Side-chain changes in a minibinder against glutathione S-transferase

The target was a glutathione S-transferase from Alphaproteobacteria.

Target sequence: MIYTMARAADWRSAEASGQYDGSANDKADGFLHFSTAEQLPGSAAKHRRGETDLMLVAVEAARLGDALKWEPARGGQLFPHLYGSLPLALVDSASPLPLGPDGLHIFPPLDHSPTEES

Starting binder sequence: SEEERERLIREIREFIYGIYGQKNYLQRNRRRYRRLFEELTDAMYRGFGLNPDWENYESVRRYYEIIRDIYRLSERQRREVRRRERR

Backbone model:
């Protein structure tokens, strides 16, 4: 399982169109940023701190095919990047992601099962 | 009090975990429990989007009550699921 965080308004637009096109940063970079269960809390703390009205979106990495690339970010760790839009038919779940104290989000239990067979 | 505020925050986290647990179960069983799934996710959408003032006891207490009520909904749903599955 891999995860992305979407603004609720962008997710509502995706529900109407049938696909999620990513955040402004995703569009500027040319791919949708995803995280593993292990990467997600750190990514949220670094890039989403204090943000309300987020959706936590879960997708099985195997369903994304060759459009999903595992690429090094700054610091060398591999992150899942989706080149193209995310069809909602491939989404496993989307749930409101509540903000907690100190601008840190309260995550559900996450699926740490291997998502990339290197 | 600081101690009471911290206790409410811990309980909010526990309620949120329990709510997610029920949501995940209903989602895996959507064919059978579609209405329960929609009911719970609508409540989560309205409640989890709120942003209390975490340093203010009264704001945290109000948020606690909202989250507790969603948790109580999830508990009622668990009892309903148990009744249906006992057949």
């Amino acid at each position: 399982m891999i995860y992305t965080m979407a603004r609720a308004a962008d997710w509502r637009s995706a529900e109407a169109s049938g696909q999620y096109d990513g955040s402004a940063n995703d569009k500027a970079d040319g791919f949708l940023h995803f995280s593993t269960a292990e990467q997600l809390p750190g990514s949220a703390a670094k890039h989403r701190r204090g943000e309300t009205d987020l959706m936590l979106v879960a997708v099985e990495a195997a369903r994304l095919g060759d459009a999903l690339k595992w690429e090094p970010a700054r610091g060398g760790q591999l992150f899942p990047h989706l080149y193209g839009s995310l069809p909602l038919a491939l989404v496993d779940s989307a749930s409101p992601l509540p903000l907690g104290p100190d601008g840190l989000h309260i995550f559900p239990p996450l699926d740490h099962s291997p998502t990339e067979e290197s | 009090s600081e101690e009471e505020r911290e206790r409410l925050i811990r309980e909010i986290r526990e309620f949120i975990y329990g709510i997610y647990g029920q949501k995940n179960y209903l989602q895996r069983n959507r064919r059978r429990y579609r209405r329960l799934f929609e009911e719970l996710t609508d409540a989560m959408y309205r409640g989890f989007g709120l942003n209390p003032d975490w340093e203010n006891y009264e704001s945290v207490r109000r948020y606690y009550e909202i989250i507790r009520d969603i948790y109580r909904l999830s508990e009622r749903q668990r009892r309903e699921v148990r009744r249906r599955e006992r057949r």

All structures described here were computed, and every effect on binding is a prediction drawn from them rather than a measurement.

The first variant carried Y20F. Tyr20, in the binder's first helix, lay against the target's Ser95 and Pro108 and formed a hydrogen bond to the backbone of its Pro96. Predicted affinity fell sharply, and the starting sequence remained the working design. The variant could not be placed reliably on the target. Phenylalanine keeps the aromatic ring and lacks only the hydroxyl, so the hydrogen bond probably helped to fix the helix in position.

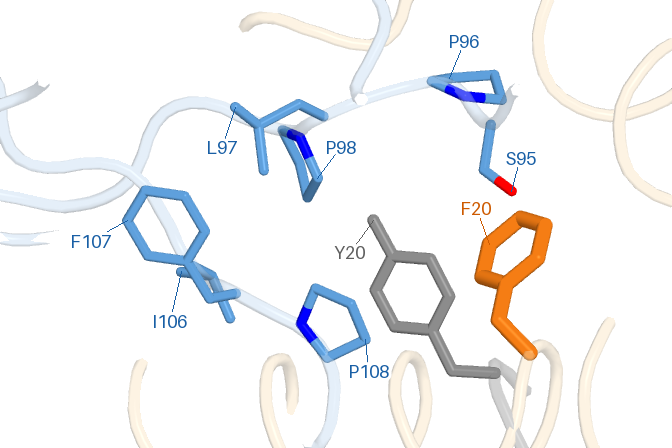
The Y20F change, with the old side chain in gray, the new one in orange and target residues, including Ser95, Pro96 and Pro108, in blue. Throughout, dashed lines are the polar contacts of just the one model drawn; the text counts only contacts that most of the models share.

The next variant combined N51Y and W54Y in the loop after that helix. Asn51 had touched the target's Thr52, while Trp54 had rested on the target's Gly100 and Pro101 and hydrogen bonded to the Gly100 backbone. The pair was predicted to impair binding severely and was dropped. No dependable model of the complex emerged. Tyrosine may have failed to reproduce the broad face and hydrogen bond geometry of tryptophan, but the added bulk at position 51 could also have been responsible.

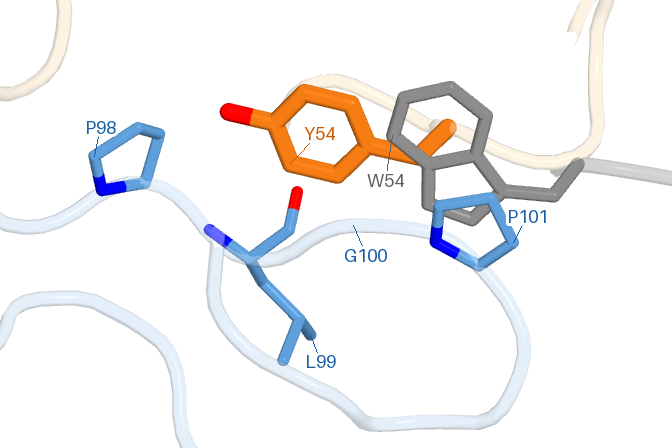
The W54Y change beside target residues Pro98 to Pro101.

Y45A removed a ring from the binder's first helix that had contacted the target's Met55 and Pro96. This was predicted to be very harmful, and the working design kept its tyrosine. The alanine variant had no convincing bound arrangement. A methyl group presumably reached too little of the target surface to replace the larger side chain.

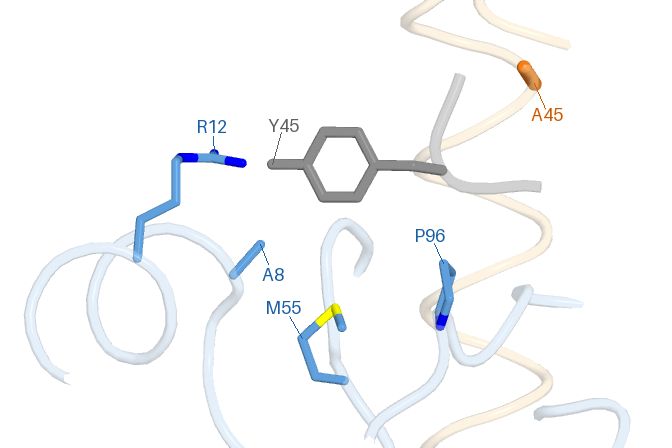
The Y45A change with target residues Ala8, Arg12, Met55 and Pro96.

About one helical turn farther along, F48H replaced a phenylalanine that sat against the target's Pro96 and Pro98. A large fall in predicted affinity followed, and the change was discarded. The binder's position on the target became uncertain. Proline rings offer a nonpolar surface, which the smaller, more polar histidine was probably ill suited to cover.

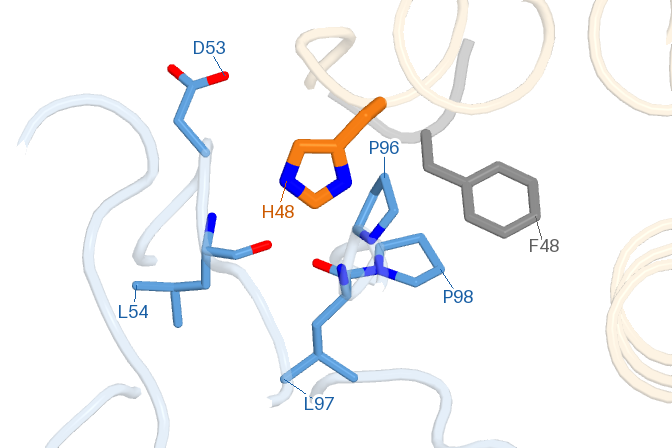
The F48H change with target residues Asp53, Pro96 and Pro98.

Another variant joined R30L with F48W. The binder's Arg30 had no lasting contact with the target, whereas Phe48 covered the same two prolines. Together the changes were predicted to impair binding greatly, and neither was kept. There was no reliable complex from which to read new contacts. Tryptophan may have been too large for the site, although an effect of losing the arginine could not be excluded.

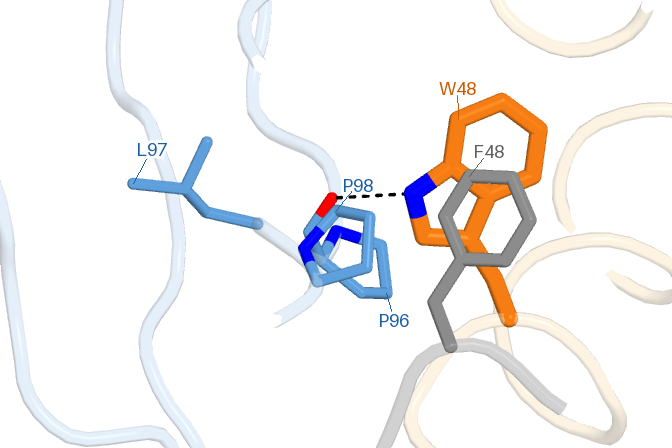
The F48W change beside target residues Pro96, Leu97 and Pro98.

G49S added a small side chain near the end of the first helix, where Gly49 had only grazed the target's Asp53. Predicted affinity rose, and this variant became the working design. Ser49 made only slight contact with the target's Thr52 and Asp53, but the binder's Asn51 switched partners, from Thr52 to the target's Leu99. Serine restricts the backbone more than glycine does, so the benefit may have come from settling the adjacent loop.

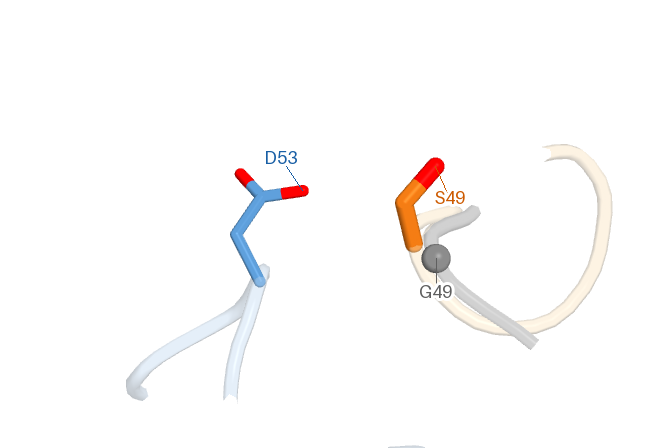
The G49S change beside target residue Asp53.

Q27M and Y45V were then made together. Gln27 had hydrogen bonded to the backbone of the target's Asp92 and touched its Ser93, and Tyr45 had lain on the target's Met55 and Pro96. The combination was predicted to be strongly harmful and was set aside. Met27 still touched Ser93 but lacked the hydrogen bond, Val45 scarcely reached Pro96, and the binder's Lys23 lost its packing against the target's Ser95. The result agreed with the earlier sign that a short side chain served poorly at position 45, though either change could have contributed.

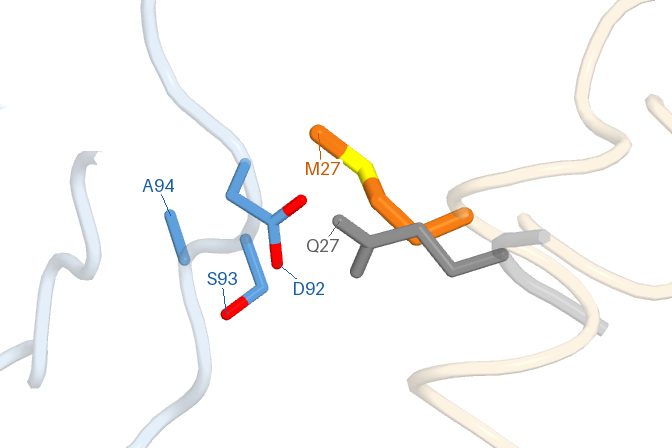
The Q27M change with target residues Asp92, Ser93 and Ala94.

N51W enlarged the binder loop residue that now leaned on the target's Leu99. Predicted affinity dropped steeply, so Asn51 stayed. The tryptophan lay against the target's Thr52 and Asp53 instead, and the binder's Lys23 lost a hydrogen bond to the backbone of the target's Ala94. A loss so far from the change suggested that the bulky ring had shifted the way the binder sat.

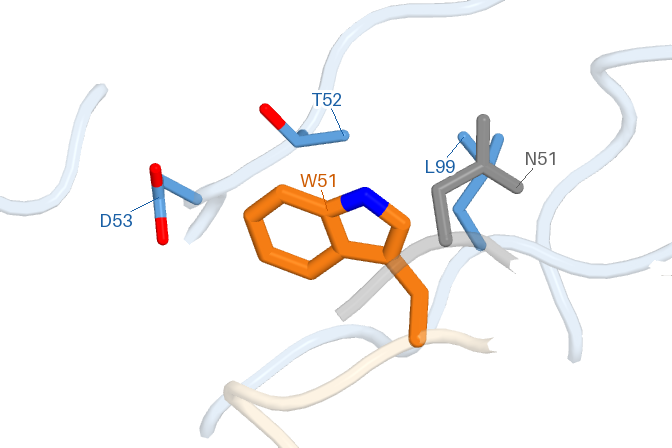
The N51W change with target residues Thr52, Asp53 and Leu99.

Y20F was tried again, now in the presence of Ser49. Tyr20 still touched the target's Ser95 and Pro108 and bonded to the backbone of its Pro96. Once more the change was predicted to impair binding severely, and it was rejected. As before, no trustworthy placement was found. Whatever Ser49 contributed, it apparently could not make up for the missing hydroxyl.

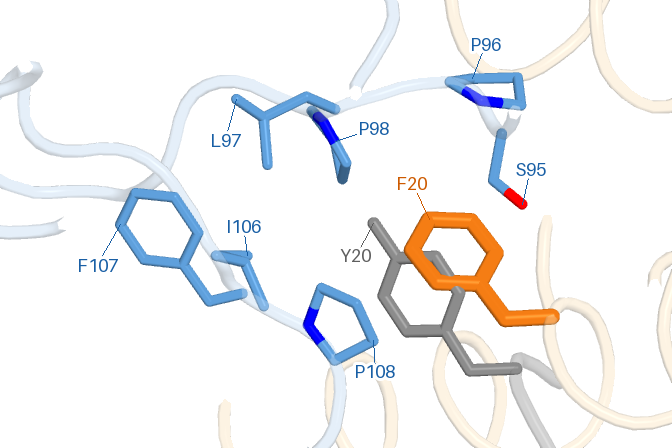
The Y20F change with target residues Ser95 to Pro98 and Ile106 to Pro108.

The following variant paired N24D with Y45R. The binder's Asn24 had no consistent partner on the target, while Tyr45 contacted the target's Met55 and Pro96. These changes were predicted to improve binding, and both entered the working design. Arg45 kept the contact with Pro96 and formed a salt bridge with the target's Glu15, whereas Asp24 remained without a steady partner. Arginine plausibly suited the site because its long hydrocarbon stem could cover proline while its charged tip reached glutamate, but its effect was not separated from that of N24D. The gain came despite losses elsewhere. The binder's Tyr20 gave up its contact with the target's Ser95 and its bond to Pro96, and the binder's Gln27 lost its bond to the target's Asp92.

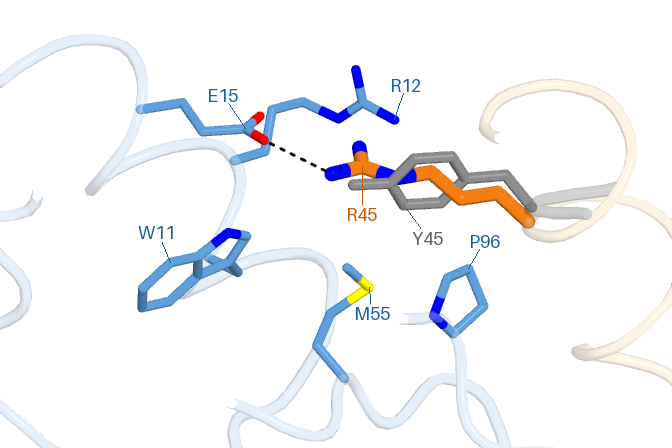
The Y45R change with target residues Arg12, Glu15, Met55 and Pro96.

R45L and N51P came next, replacing the arginine that spanned the target's Pro96 and Glu15 and the asparagine that touched its Leu99. Predicted affinity fell, and the working design was left as it was. Leu45 still reached Pro96 but could form no salt bridge. Pro51 touched both Thr52 and Leu99 on the target, and the binder's Ile9 lost contact with the target's Pro101. The missing charge pair was a likely cause, although proline might also have constrained the loop unfavorably.

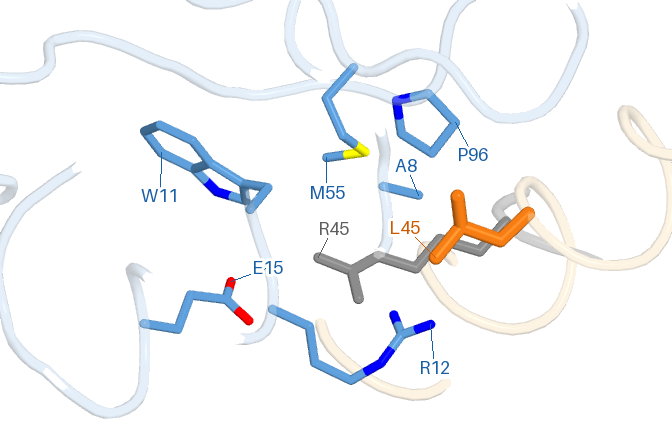
The R45L change with target residues Trp11, Arg12, Glu15 and Pro96.

R13Y and K23H altered the earlier part of the first helix. Arg13 had lain against the target's Ile106. Lys23 had touched the target's Ser95 and hydrogen bonded both to it and to the backbone of the neighboring Ala94. The pair was predicted to be helpful and was carried forward. Tyr13 covered the target's Pro101 as well as Ile106, while the binder's Ile9 came away from Pro101. His23 rested on Ser95 without the lysine's hydrogen bonds, and the binder's Gln27 now bonded to the Ala94 backbone. Broader nonpolar contact or this exchange of polar partners could have explained the gain, and neither change could be credited alone.

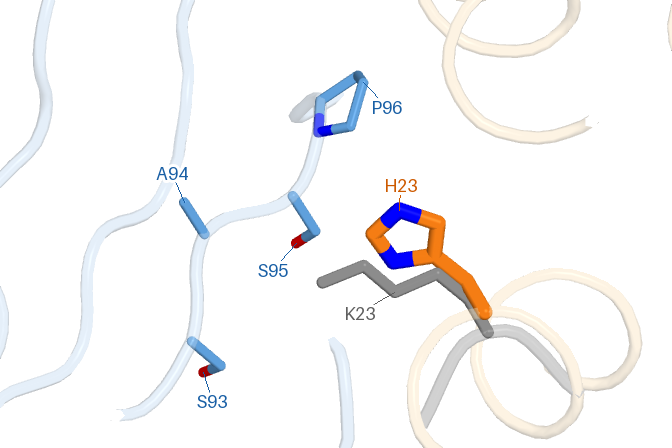
The K23H change beside target residues Ser93 to Pro96.

Y13F and F48Y took a hydroxyl from one binder ring and added one to another. Tyr13 had contacted the target's Pro101 and Ile106, and Phe48 its Pro96 and Pro98. Predicted affinity fell a long way, and both changes were abandoned. The modeling gave no reliable bound position. Given the result with histidine, a polar group at position 48 seemed the likelier problem, but this variant did not isolate it.

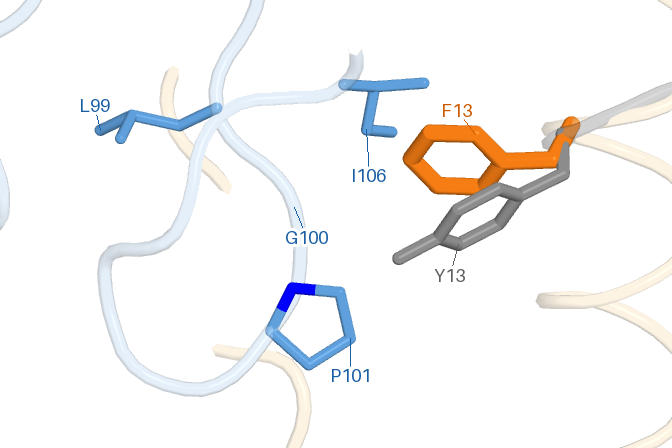
The Y13F change with target residues Gly100, Pro101 and Ile106.

In another variant, Y13R restored the original arginine and I16V shortened a nearby helix residue. Tyr13 had covered the target's Pro101 and Ile106, and Ile16 its Pro98 and Ile106. The changes were predicted to be essentially harmless, but with no clear gain they were not adopted. Val16 kept the isoleucine's partners, Arg13 touched only Ile106, and the binder's Ile9 returned to Pro101. Ile9 and Tyr13 thus appeared to be alternative ways of covering that proline. The result also hinted that K23H had mattered in the earlier gain, although the accompanying valine left this uncertain.

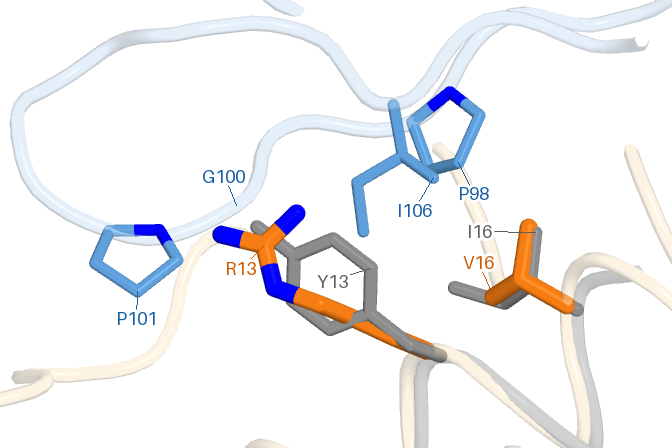
The I16V and Y13R changes with target residues Pro98, Pro101 and Ile106.

R28E was tested together with M44S. The binder's Arg28 made no persistent contact with the target, and Met44 lay against the target's Pro96. The variant was predicted to impair binding and was not retained. Ser44 still touched Pro96 and Glu28 found no steady partner, so the contacts did not explain the result. Serine may have buried less of the proline, or the charge reversal may have been unfavorable.

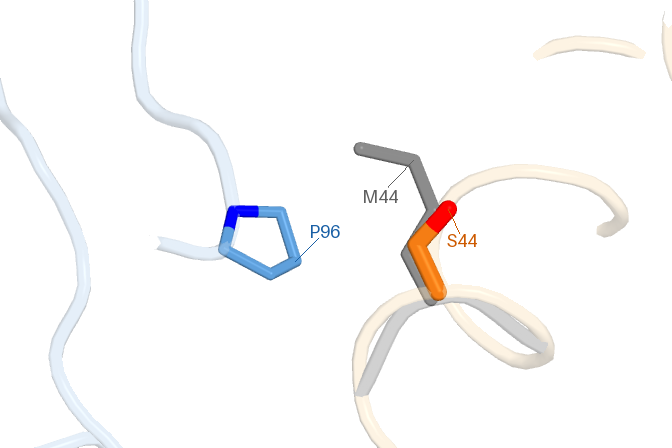
The M44S change beside target residue Pro96.

F48L put an aliphatic side chain in place of the ring that covered the target's Pro96 and Pro98. Predicted affinity was about unchanged, and the working design kept Phe48. Leu48 touched only Pro96, and contacts shifted along the helix. The binder's Ile9 gained the target's Pro101, and Tyr20 gained the target's Ile106 and Pro109. Meanwhile, the binder's Ile16, His23 and Gln27 lost their packing against the target's Pro98, Ser95 and Ser93, respectively. Set beside the histidine, tryptophan and tyrosine variants, this suggested that moderate size and nonpolar character mattered more at position 48 than aromaticity.

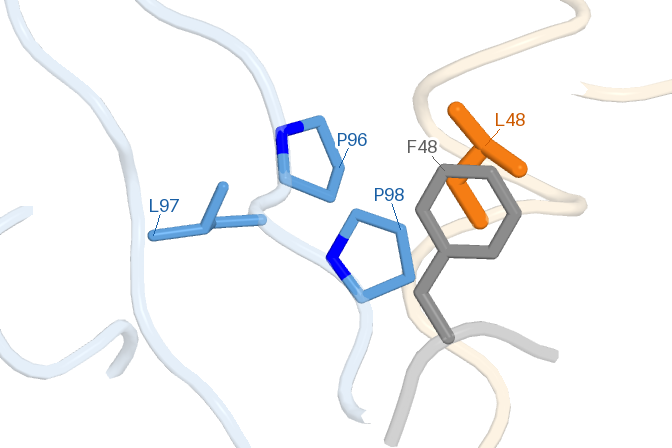
The F48L change beside target residues Pro96, Leu97 and Pro98.

The best design overall carried R13Y, K23H, N24D, Y45R and G49S. It was predicted to bind far better than the starting design, and its interface was modeled with confidence.

Final binder sequence: SEEERERLIREIYEFIYGIYGQHDYLQRNRRRYRRLFEELTDAMRRGFSLNPDWENYESVRRYYEIIRDIYRLSERQRREVRRRERR

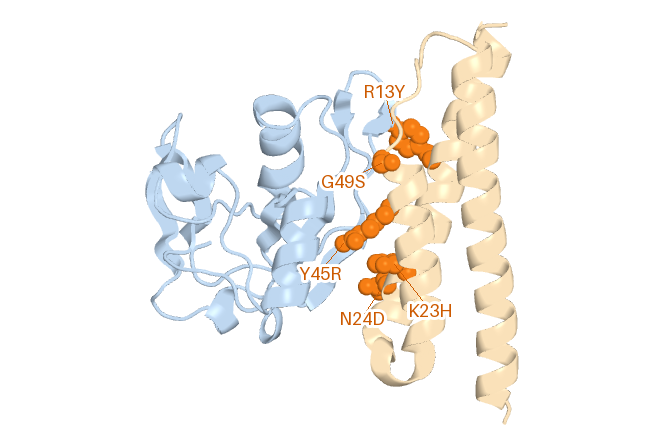
The whole final complex, with the target in pale blue, the binder in pale orange and the side chains that differ from the start as orange spheres.

Taken together, the predictions favored a binder that covered the target's proline-rich stretch from Pro96 to Pro108 with nonpolar surface and added hydrogen bonds to its exposed backbone. The binder's Thr41, Met44, Arg45 and Phe48 gathered around the target's Pro96, and the binder's Tyr13, Ile16 and Tyr17 around the target's Ile106. Binder position 48 was best filled by phenylalanine or leucine. Position 20 called for tyrosine, which in the final model lay against the target's Phe107 and Pro108 and bonded to its Ile106 backbone. The binder's Gln27 and Trp54 supplied further backbone bonds, to the target's Ala94 and Gly100, though neither was changed on its own.

Around this core, the predictions favored a long side chain at binder position 45, with arginine able to reach the target's Glu15 despite lying near its like-charged Arg12. They also favored serine over glycine at position 49 and a compact asparagine at 51. Histidine served at position 23, and positions 13 and 16 allowed some latitude. The changes to avoid, on the same predicted evidence, were removing the hydroxyl at position 20, shortening the side chain at 45, placing a polar or larger ring at 48, and crowding the loop with a bulky aromatic residue at 51.